# A nanobody against an IS66 zinc-finger domain, mutation by mutation

The surface this nanobody covers is built from short strands, a stretch of helix and cysteine-bearing loops, with hydrophobic side chains lying close to basic ones. It belongs to a transposase IS66 zinc-finger binding domain-containing protein from an unclassified Pseudovibrio. Every structure and outcome here is computed, with no experimental measurement behind it.

Target sequence: MENRPVTLADLKELDAPVRAHCNNCQNADYVSTEGMPEDTIVIYIARKLRCSRCGSKDVTSRPCYQHMVPQHPQETSQR

Starting nanobody: QVQLQESGGGLVQAGGSLRLSCAASGGISSEYIMGWFRQAPGKEREFVAASRLSNGITYYADSVRGRFTISRDNAKNTVYLEMNSLKPEDTAVYYCAALRIPEGIIYYEDDYDFWGQGTQVTVSS

The predicted pose of the binder on its target:
């Protein structure tokens, strides 16, 4: 079932964002994937990230599948 | 537009010290992080150190932790990199960079908006 890592191409089919979490201070944020190759592996995005709150590189990145429990229709607020 | 000017590079013997400066002009503000990257011949550019201008919080690459110190002078919009216990492996072109970043976010550390022209640091044995 999970024999290969999830890519950005996979998330585009699900319209799911990437969420990052700082393991040092528990800060969390969505991160833009605009302009990244579709074959980008989601869990490796964290290697490029840093937390601005504590400065740590101990960050994880993962798909966010929260749309499986729809409560807020405002998923397109980029304005 | 923000412009960055590095200075302080040069030739230094192993074990020595060097202080780099980066002066910013053209609209830098407290919402910026300013920092240093370096690129050695045949290697990818790597993060060295950065400081958030609003509060002075500092970030360091593991490879320089304990040897390099970043500091800032807000009155001059300048950051400094004090490099101690220098090794031949520290030889590189050092670049100053700046990124406008709101507090409390998680961001791409090598995706800075503004870059200086670089200053050469050479550490001889």
């Amino acid at each position: 079932m999970e024999n290969r890592p999830v890519t950005l191409a996979d998330l585009k089919e699900l319209d799911a964002p990437v969420r990052a979490h700082c393991n040092n201070c528990q800060n969390a944020d969505y991160v833009s994937t605009e302009g990244m190759p579709e074959d980008t592996i989601v869990i490796y995005i964290a290697r490029k990230l840093r937390c601005s709150r504590c400065g740590s590189k101990d960050v994880t990145s993962r798909p966010c599948y929260q749309h499986m429990v729809p409560q807020h229709p405002q998923e397109t607020s980029q304005r | 537009q923000v412009q960055l000017q590095e200075s302080g590079g040069g030739l230094v013997q192993a074990g020595g010290s060097l202080r780099l400066s980066c002066a910013a002009s053209g609209g830098i503000s407290s919402e910026y992080i300013m920092g240093w990257f370096r690129q050695a011949p045949g290697k990818e550019r790597e993060f060295v150190a950065a400081s958030r201008l609003s509060n002075g919080i500092t970030y360091y690459a593991d490879s320089v932790r304990g040897r390099f110190t970043i500091s800032r002078d807000n009155a001059k919009n300048t950051v400094y990199l004090e490099m101690n216990s220098l090794k031949p492996e520290d030889t590189a072109v050092y670049y100053c960079a700046a990124l406008r970043i709101p507090e409390g976010i998680i961001y791409y550390e090598d995706d800075y908006d503004f870059w200086g022209q670089g200053t050469q640091v050479t550490v001889s044995s």

Numbering runs sequentially along each chain and follows no antibody scheme. Mutations are always in the nanobody, and each variant is made from, and compared with, the running best.

## G104T+Y108V

Problem: Can G104T+Y108V, both in CDR3, be regarded as beneficial for engaging the target?

Solution: No, the pair is predicted to be highly detrimental, leaving no reliable pose. The G104 backbone had hydrogen-bonded to target N27 and S52, while Y108 lay against target V31, M36, I45, K48 and L49. Valine probably cannot span that patch, though either mutation could be responsible.

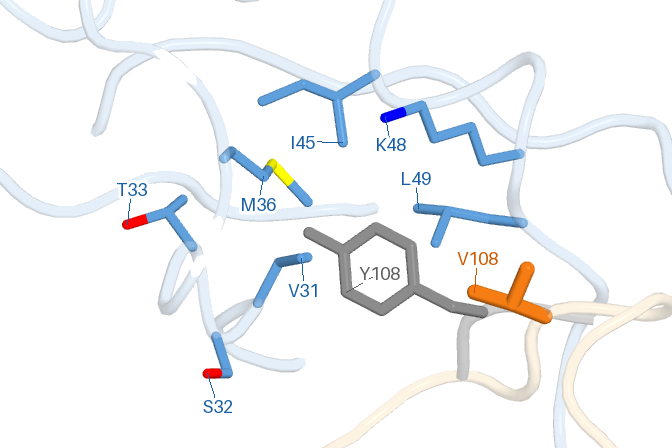
Y108V beside target V31, M36, I45, K48 and L49, with the old side chain gray, the new one orange and target residues blue. These views use one predicted model apiece and draw its polar contacts as dashes; some don't hold up in repeat predictions, and the text doesn't count them.

## L99Q+I105G

Problem: Suppose L99Q+I105G goes into CDR3. What happens to binding?

Solution: Predicted binding stays about level, and neither mutation is kept. Position 99 has no lasting contact either way. Glycine at 105 preserves the backbone hydrogen bonds to target S52 and adds one to N27, suggesting that isoleucine's side chain contributes little here.

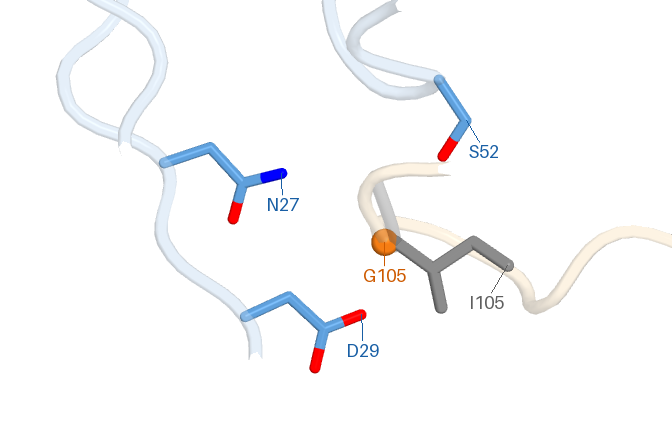
I105G with target N27, D29 and S52.

## R52N

Problem: How would you characterise the impact of R52N, in CDR2, on the bound state?

Solution: The modelled bound state is essentially unaltered, so arginine stays. Both residues only graze target S52. Nanobody I105 picks up contacts with target N27 and D29, to no evident benefit.

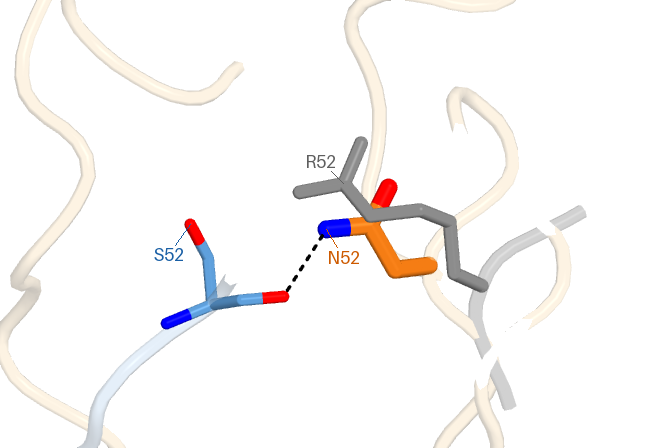
Nanobody mutation R52N beside target S52.

## Y107G+E109D

Problem: Does Y107G+E109D, in CDR3, help engage the target?

Solution: No, it is predicted to do great harm, and no convincing complex forms. Y107 had rested on target R50 and S52, and E109 had made salt bridges with target R50 and K57. Glycine removes the ring and aspartate shortens the acid's reach; either could matter.

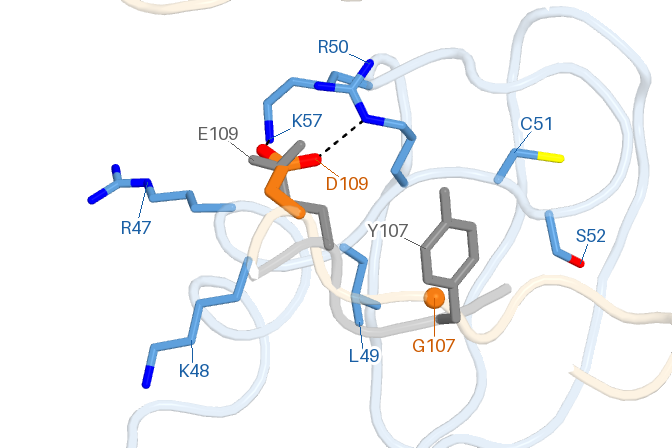
Y107G+E109D with target K48, R50, S52 and K57.

## G104E+E109A

Problem: What happens to binding with G104E+E109A?

Solution: Predicted binding falls sharply, with no dependable pose. Alanine cannot make E109's salt bridges, and glutamate adds bulk and charge where glycine's backbone met target N27 and S52. Their separate effects are unresolved.

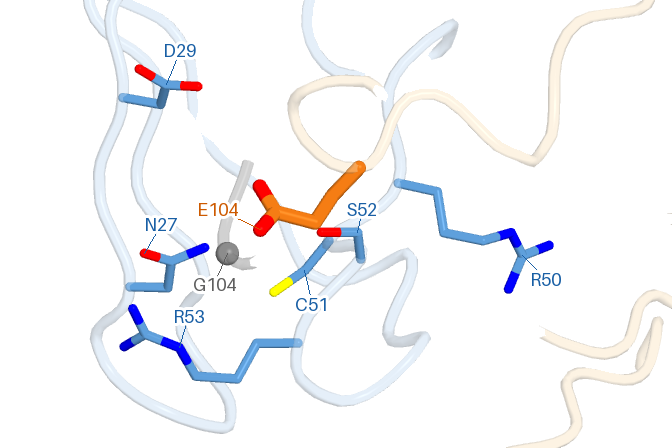
G104E laid onto the earlier design's pose, near target N27, D29, S52 and R53.

## Y59Q

Problem: How does Y59Q, in CDR2, affect the bound state?

Solution: The modelled bound state is severely destabilised and loses any clear pose. Tyrosine had packed against target R50, C54 and G55 and hydrogen-bonded to the S52 backbone. Glutamine can also hydrogen-bond, so the missing flat ring is the likelier cause.

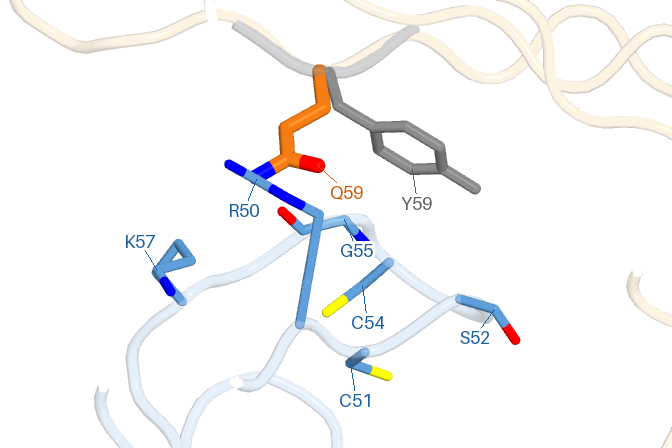
Y59Q laid onto the earlier design's pose, near target R50, S52, C54 and G55.

## I105T

Problem: Is I105T beneficial for engaging the target?

Solution: Yes, it is predicted to be, and this becomes the running best. Threonine keeps the backbone bonds to target S52, adds one to N27, and offers its hydroxyl to S52. Glycine also reached N27 without a gain, so the hydroxyl may make the difference in this setting.

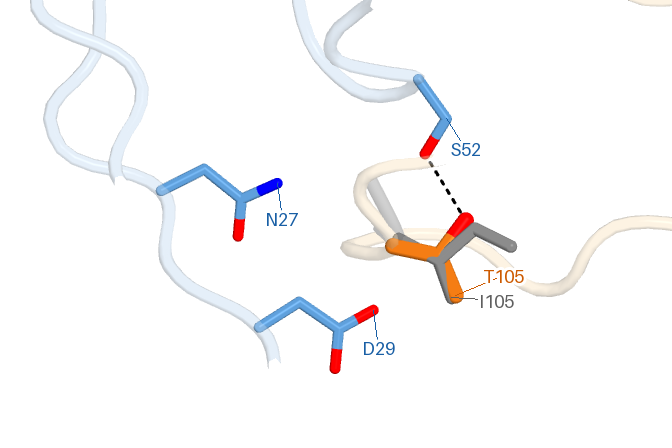
I105T with target N27, D29 and S52.

## Y59F+G104N

Problem: Suppose we introduce Y59F+G104N. What happens to binding?

Solution: Predicted binding increases, and both mutations carry forward. F59 gives up tyrosine's hydrogen bond but still covers target R50 and G55. N104 trades glycine's backbone bonds for a hydrogen bond to target R53. Nearby, nanobody R52 and P102 gain bonds to target S52, and T105's side chain switches from S52 to D29. Neither mutation can claim the credit alone.

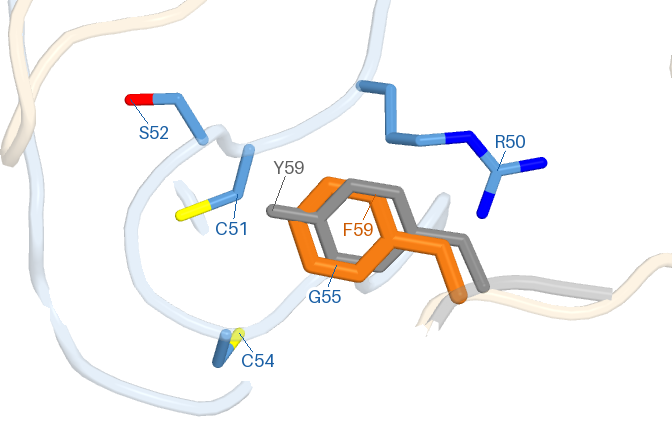
Y59F with target R50, S52, C54 and G55.

## E103Q

Problem: What is the impact of E103Q, in CDR3, on the bound state?

Solution: The modelled bound state is destabilised, so glutamate stays. E103 only brushed target S52, whereas Q103 makes backbone bonds with S52 and R53, although T105 stops packing on target D29. These contacts do not readily explain the decline; losing a negative charge near a basic surface might.

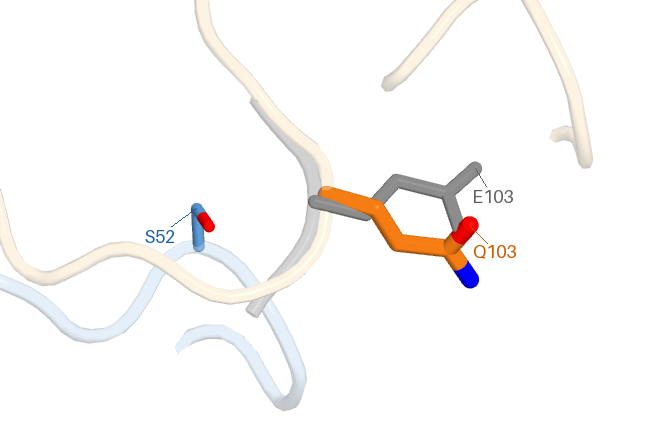
E103Q beside target S52.

## Y107D

Problem: Can Y107D be counted as beneficial?

Solution: No, it is predicted to be very detrimental, with no trustworthy pose. Y107 had paired its backbone with target R50 and packed on R50, C51 and S52. Even beside an arginine, a short acid seems a poor substitute for a broad ring.

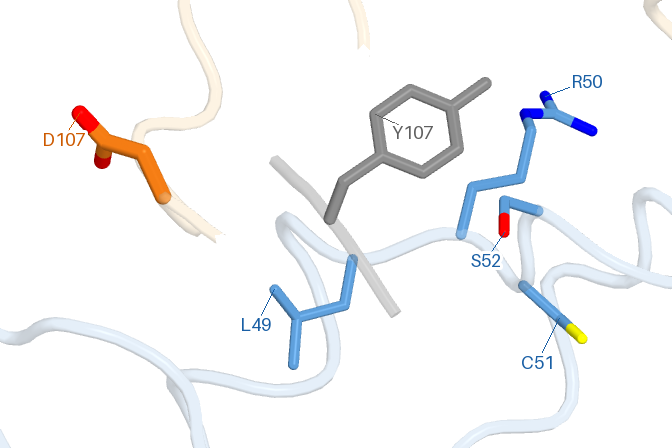
Y107D laid onto the earlier design's pose, near target R50, C51 and S52.

## N104R

Problem: What does N104R do to binding?

Solution: Predicted binding decreases, and asparagine is retained. Its hydrogen bond to target R53 gives way to two positive charges in close proximity, which probably repel.

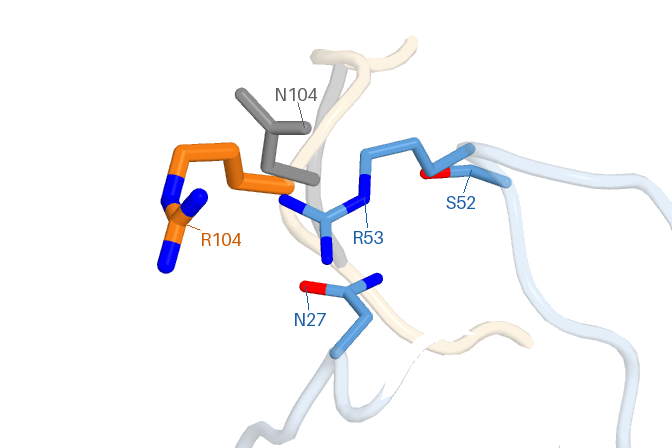
N104R with target N27, S52 and R53.

## E109P

Problem: How would you describe the effect of E109P on the bound state?

Solution: The modelled bound state is greatly destabilised. Proline touches target L49 and R50, but the salt bridges to R50 and K57 disappear, as does the backbone bond with K48. That fits a residue lacking both a charge and a backbone NH. Nanobody framework residue F47 also loses contact with R50.

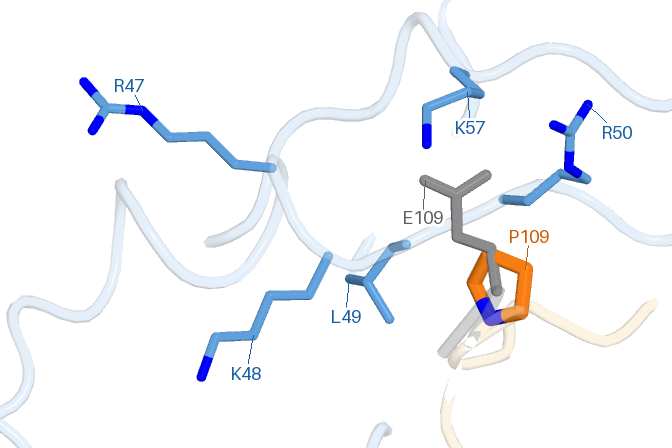
E109P with target K48, L49, R50 and K57.

## Y108Q

Problem: Does Y108Q benefit engagement of the target?

Solution: No, it is predicted to be detrimental. Glutamine preserves the hydrogen bond to the target's S32 backbone and packs on M36 and L49, but leaves V31, I45 and K48. The bond alone apparently cannot make up for the ring's coverage.

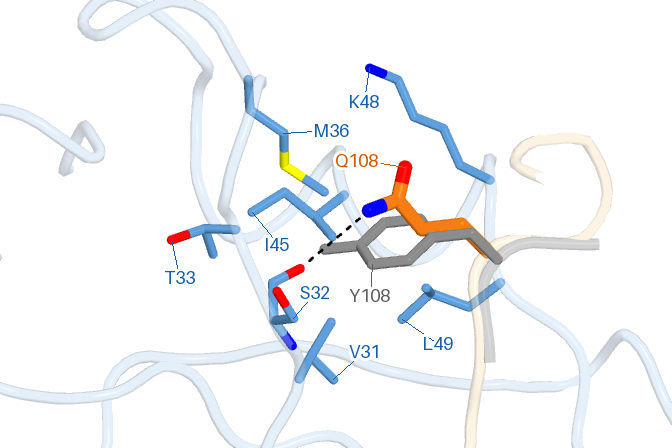
Y108Q with target V31, S32, M36, I45, K48 and L49.

## F59L+Y108V

Problem: Suppose F59L+Y108V is introduced. What happens to binding?

Solution: Predicted binding drops steeply. L59 still meets target R50 and G55, but V108 only skims M36, K48 and L49 and cannot bond to S32. Nanobody F47 and R52 lose contacts too. The vacated patch around 108 is the more obvious suspect, though leucine may contribute.

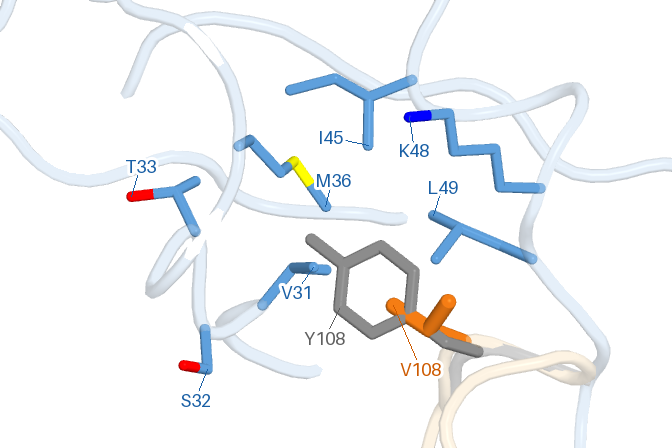
Y108V with target V31, S32, M36, I45, K48 and L49.

## N104T+Y108R

Problem: How does the bound state respond to N104T+Y108R?

Solution: The modelled complex is strongly destabilised. T104 loses the hydrogen bond to target R53 and hardly reaches D29 or S52. R108 bonds to the target backbone at S32 and E34 and packs on V31, M36 and L49, yet misses I45 and K48. Both changes could be costly.

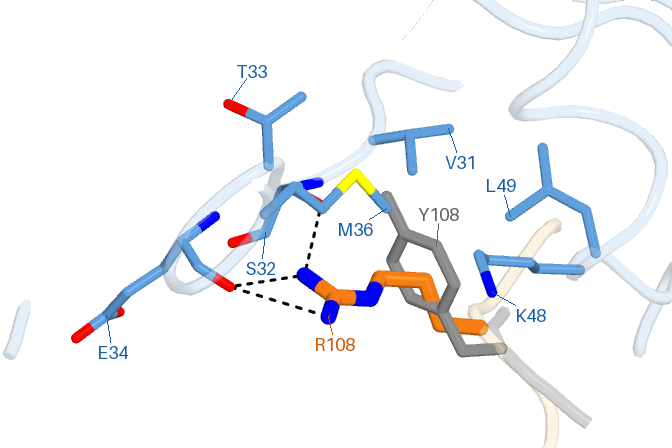
Y108R with target V31, S32, E34, M36, K48 and L49.

## F59L+T105S

Problem: Is F59L+T105S an aid to engaging the target?

Solution: No, the pair is predicted to be detrimental. L59 keeps contact with target G55 but not R50. S105 preserves threonine's hydrogen bonds but, lacking its methyl group, no longer packs on target D29. Reduced packing at either site could explain it.

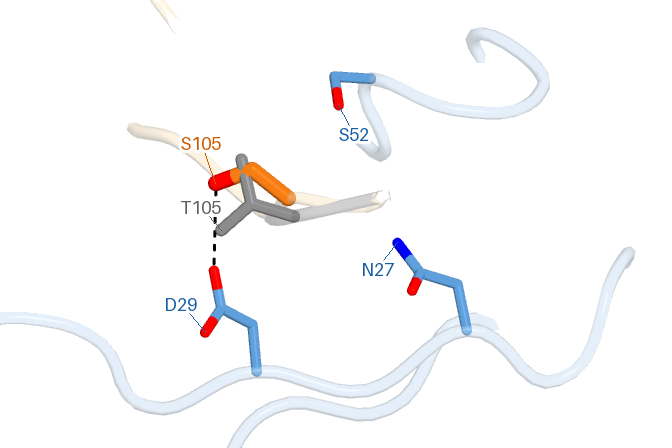
T105S with target N27, D29 and S52.

## Y107S

Problem: What happens to binding under Y107S?

Solution: Predicted binding decreases drastically, leaving no credible pose. Serine retains a hydroxyl but cannot cover target R50, C51 and S52 as tyrosine does. Like aspartate before it, it points to a need for the ring.

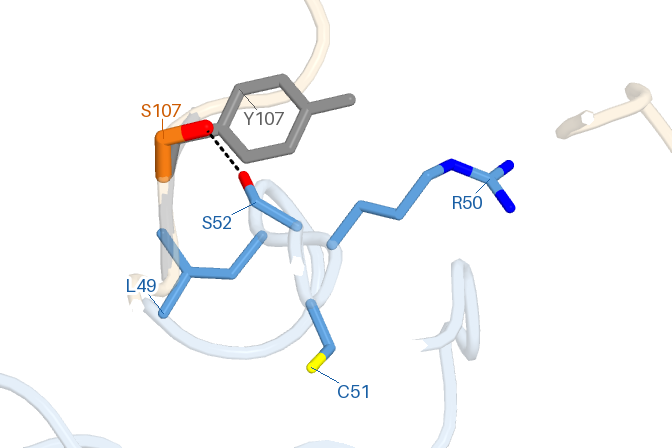
Y107S with target L49, R50, C51 and S52.

## P102Y+T105L

Problem: How would you characterise the impact of P102Y+T105L, both in CDR3?

Solution: The modelled bound state is stabilised, giving a new running best. P102 had a backbone bond to target S52; Y102 instead packs on and hydrogen-bonds to D29. L105 releases D29 and N27 but keeps its backbone bonds to S52. Nanobody E103 gains a salt bridge with target R53, and CDR1 residue I33 meets S52. Tyrosine seems to take over threonine's job at D29, though the mutations are only tested together.

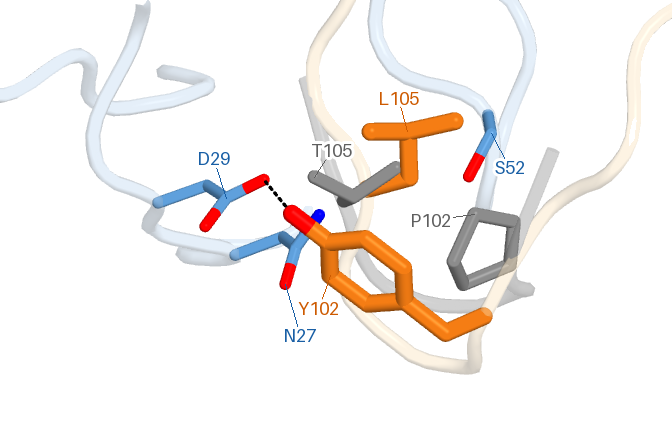
P102Y+T105L with target N27, D29 and S52.

## I57F+L105T

Problem: Can I57F+L105T, in CDR2 and CDR3, be regarded as beneficial?

Solution: No, it is predicted to be highly detrimental. F57 packs on target C54, which isoleucine only grazed, and T105 regains a backbone bond to N27. However, Y102 loses target D29 and E103 loses its salt bridge with R53. Threonine helped earlier, so its value may depend on its neighbours, or F57 may be the disruption.

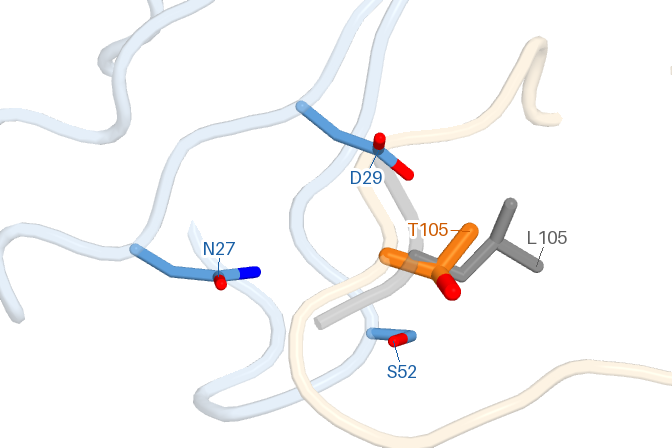
L105T with target N27, D29 and S52.

## What this target wants

The overall best design carries Y59F+P102Y+G104N+I105L. It is predicted to bind far better than the starting nanobody, with a confidently modelled interface.

Final nanobody: QVQLQESGGGLVQAGGSLRLSCAASGGISSEYIMGWFRQAPGKEREFVAASRLSNGITFYADSVRGRFTISRDNAKNTVYLEMNSLKPEDTAVYYCAALRIYENLIYYEDDYDFWGQGTQVTVSS

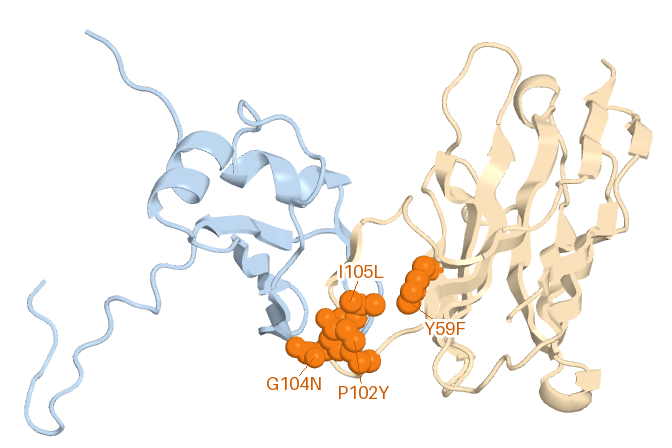
The whole final complex, with the target pale blue, the nanobody pale orange and side chains that differ from the start as orange spheres.

The predictions favor a CDR3 that pairs its backbone with the target's K48, R50 and S52 through nanobody positions 109, 107 and 105. Along that stretch, they favor tyrosine at 107 over target R50 and S52, tyrosine at 108 across the patch around V31, M36, I45 and L49, and glutamate at 109 between R50 and K57. Nanobody I106, never mutated, packs against target A20, H21, A28 and L49.

Around this core, the predictions favor an aromatic ring at nanobody position 59, where the hydroxyl appears dispensable, and an acid at 103 near target R53. Neutral, polar asparagine suits 104, ending up bonded to target N27 and A28. Position 105 depends on context: the best design pairs leucine there with a tyrosine at 102 that engages target D29.

The changes to avoid, by these predictions, are replacing the rings at 59, 107 or 108 with non-aromatic side chains, removing the glutamates at 103 or 109, and placing a positive charge at 104, next to the target's R53.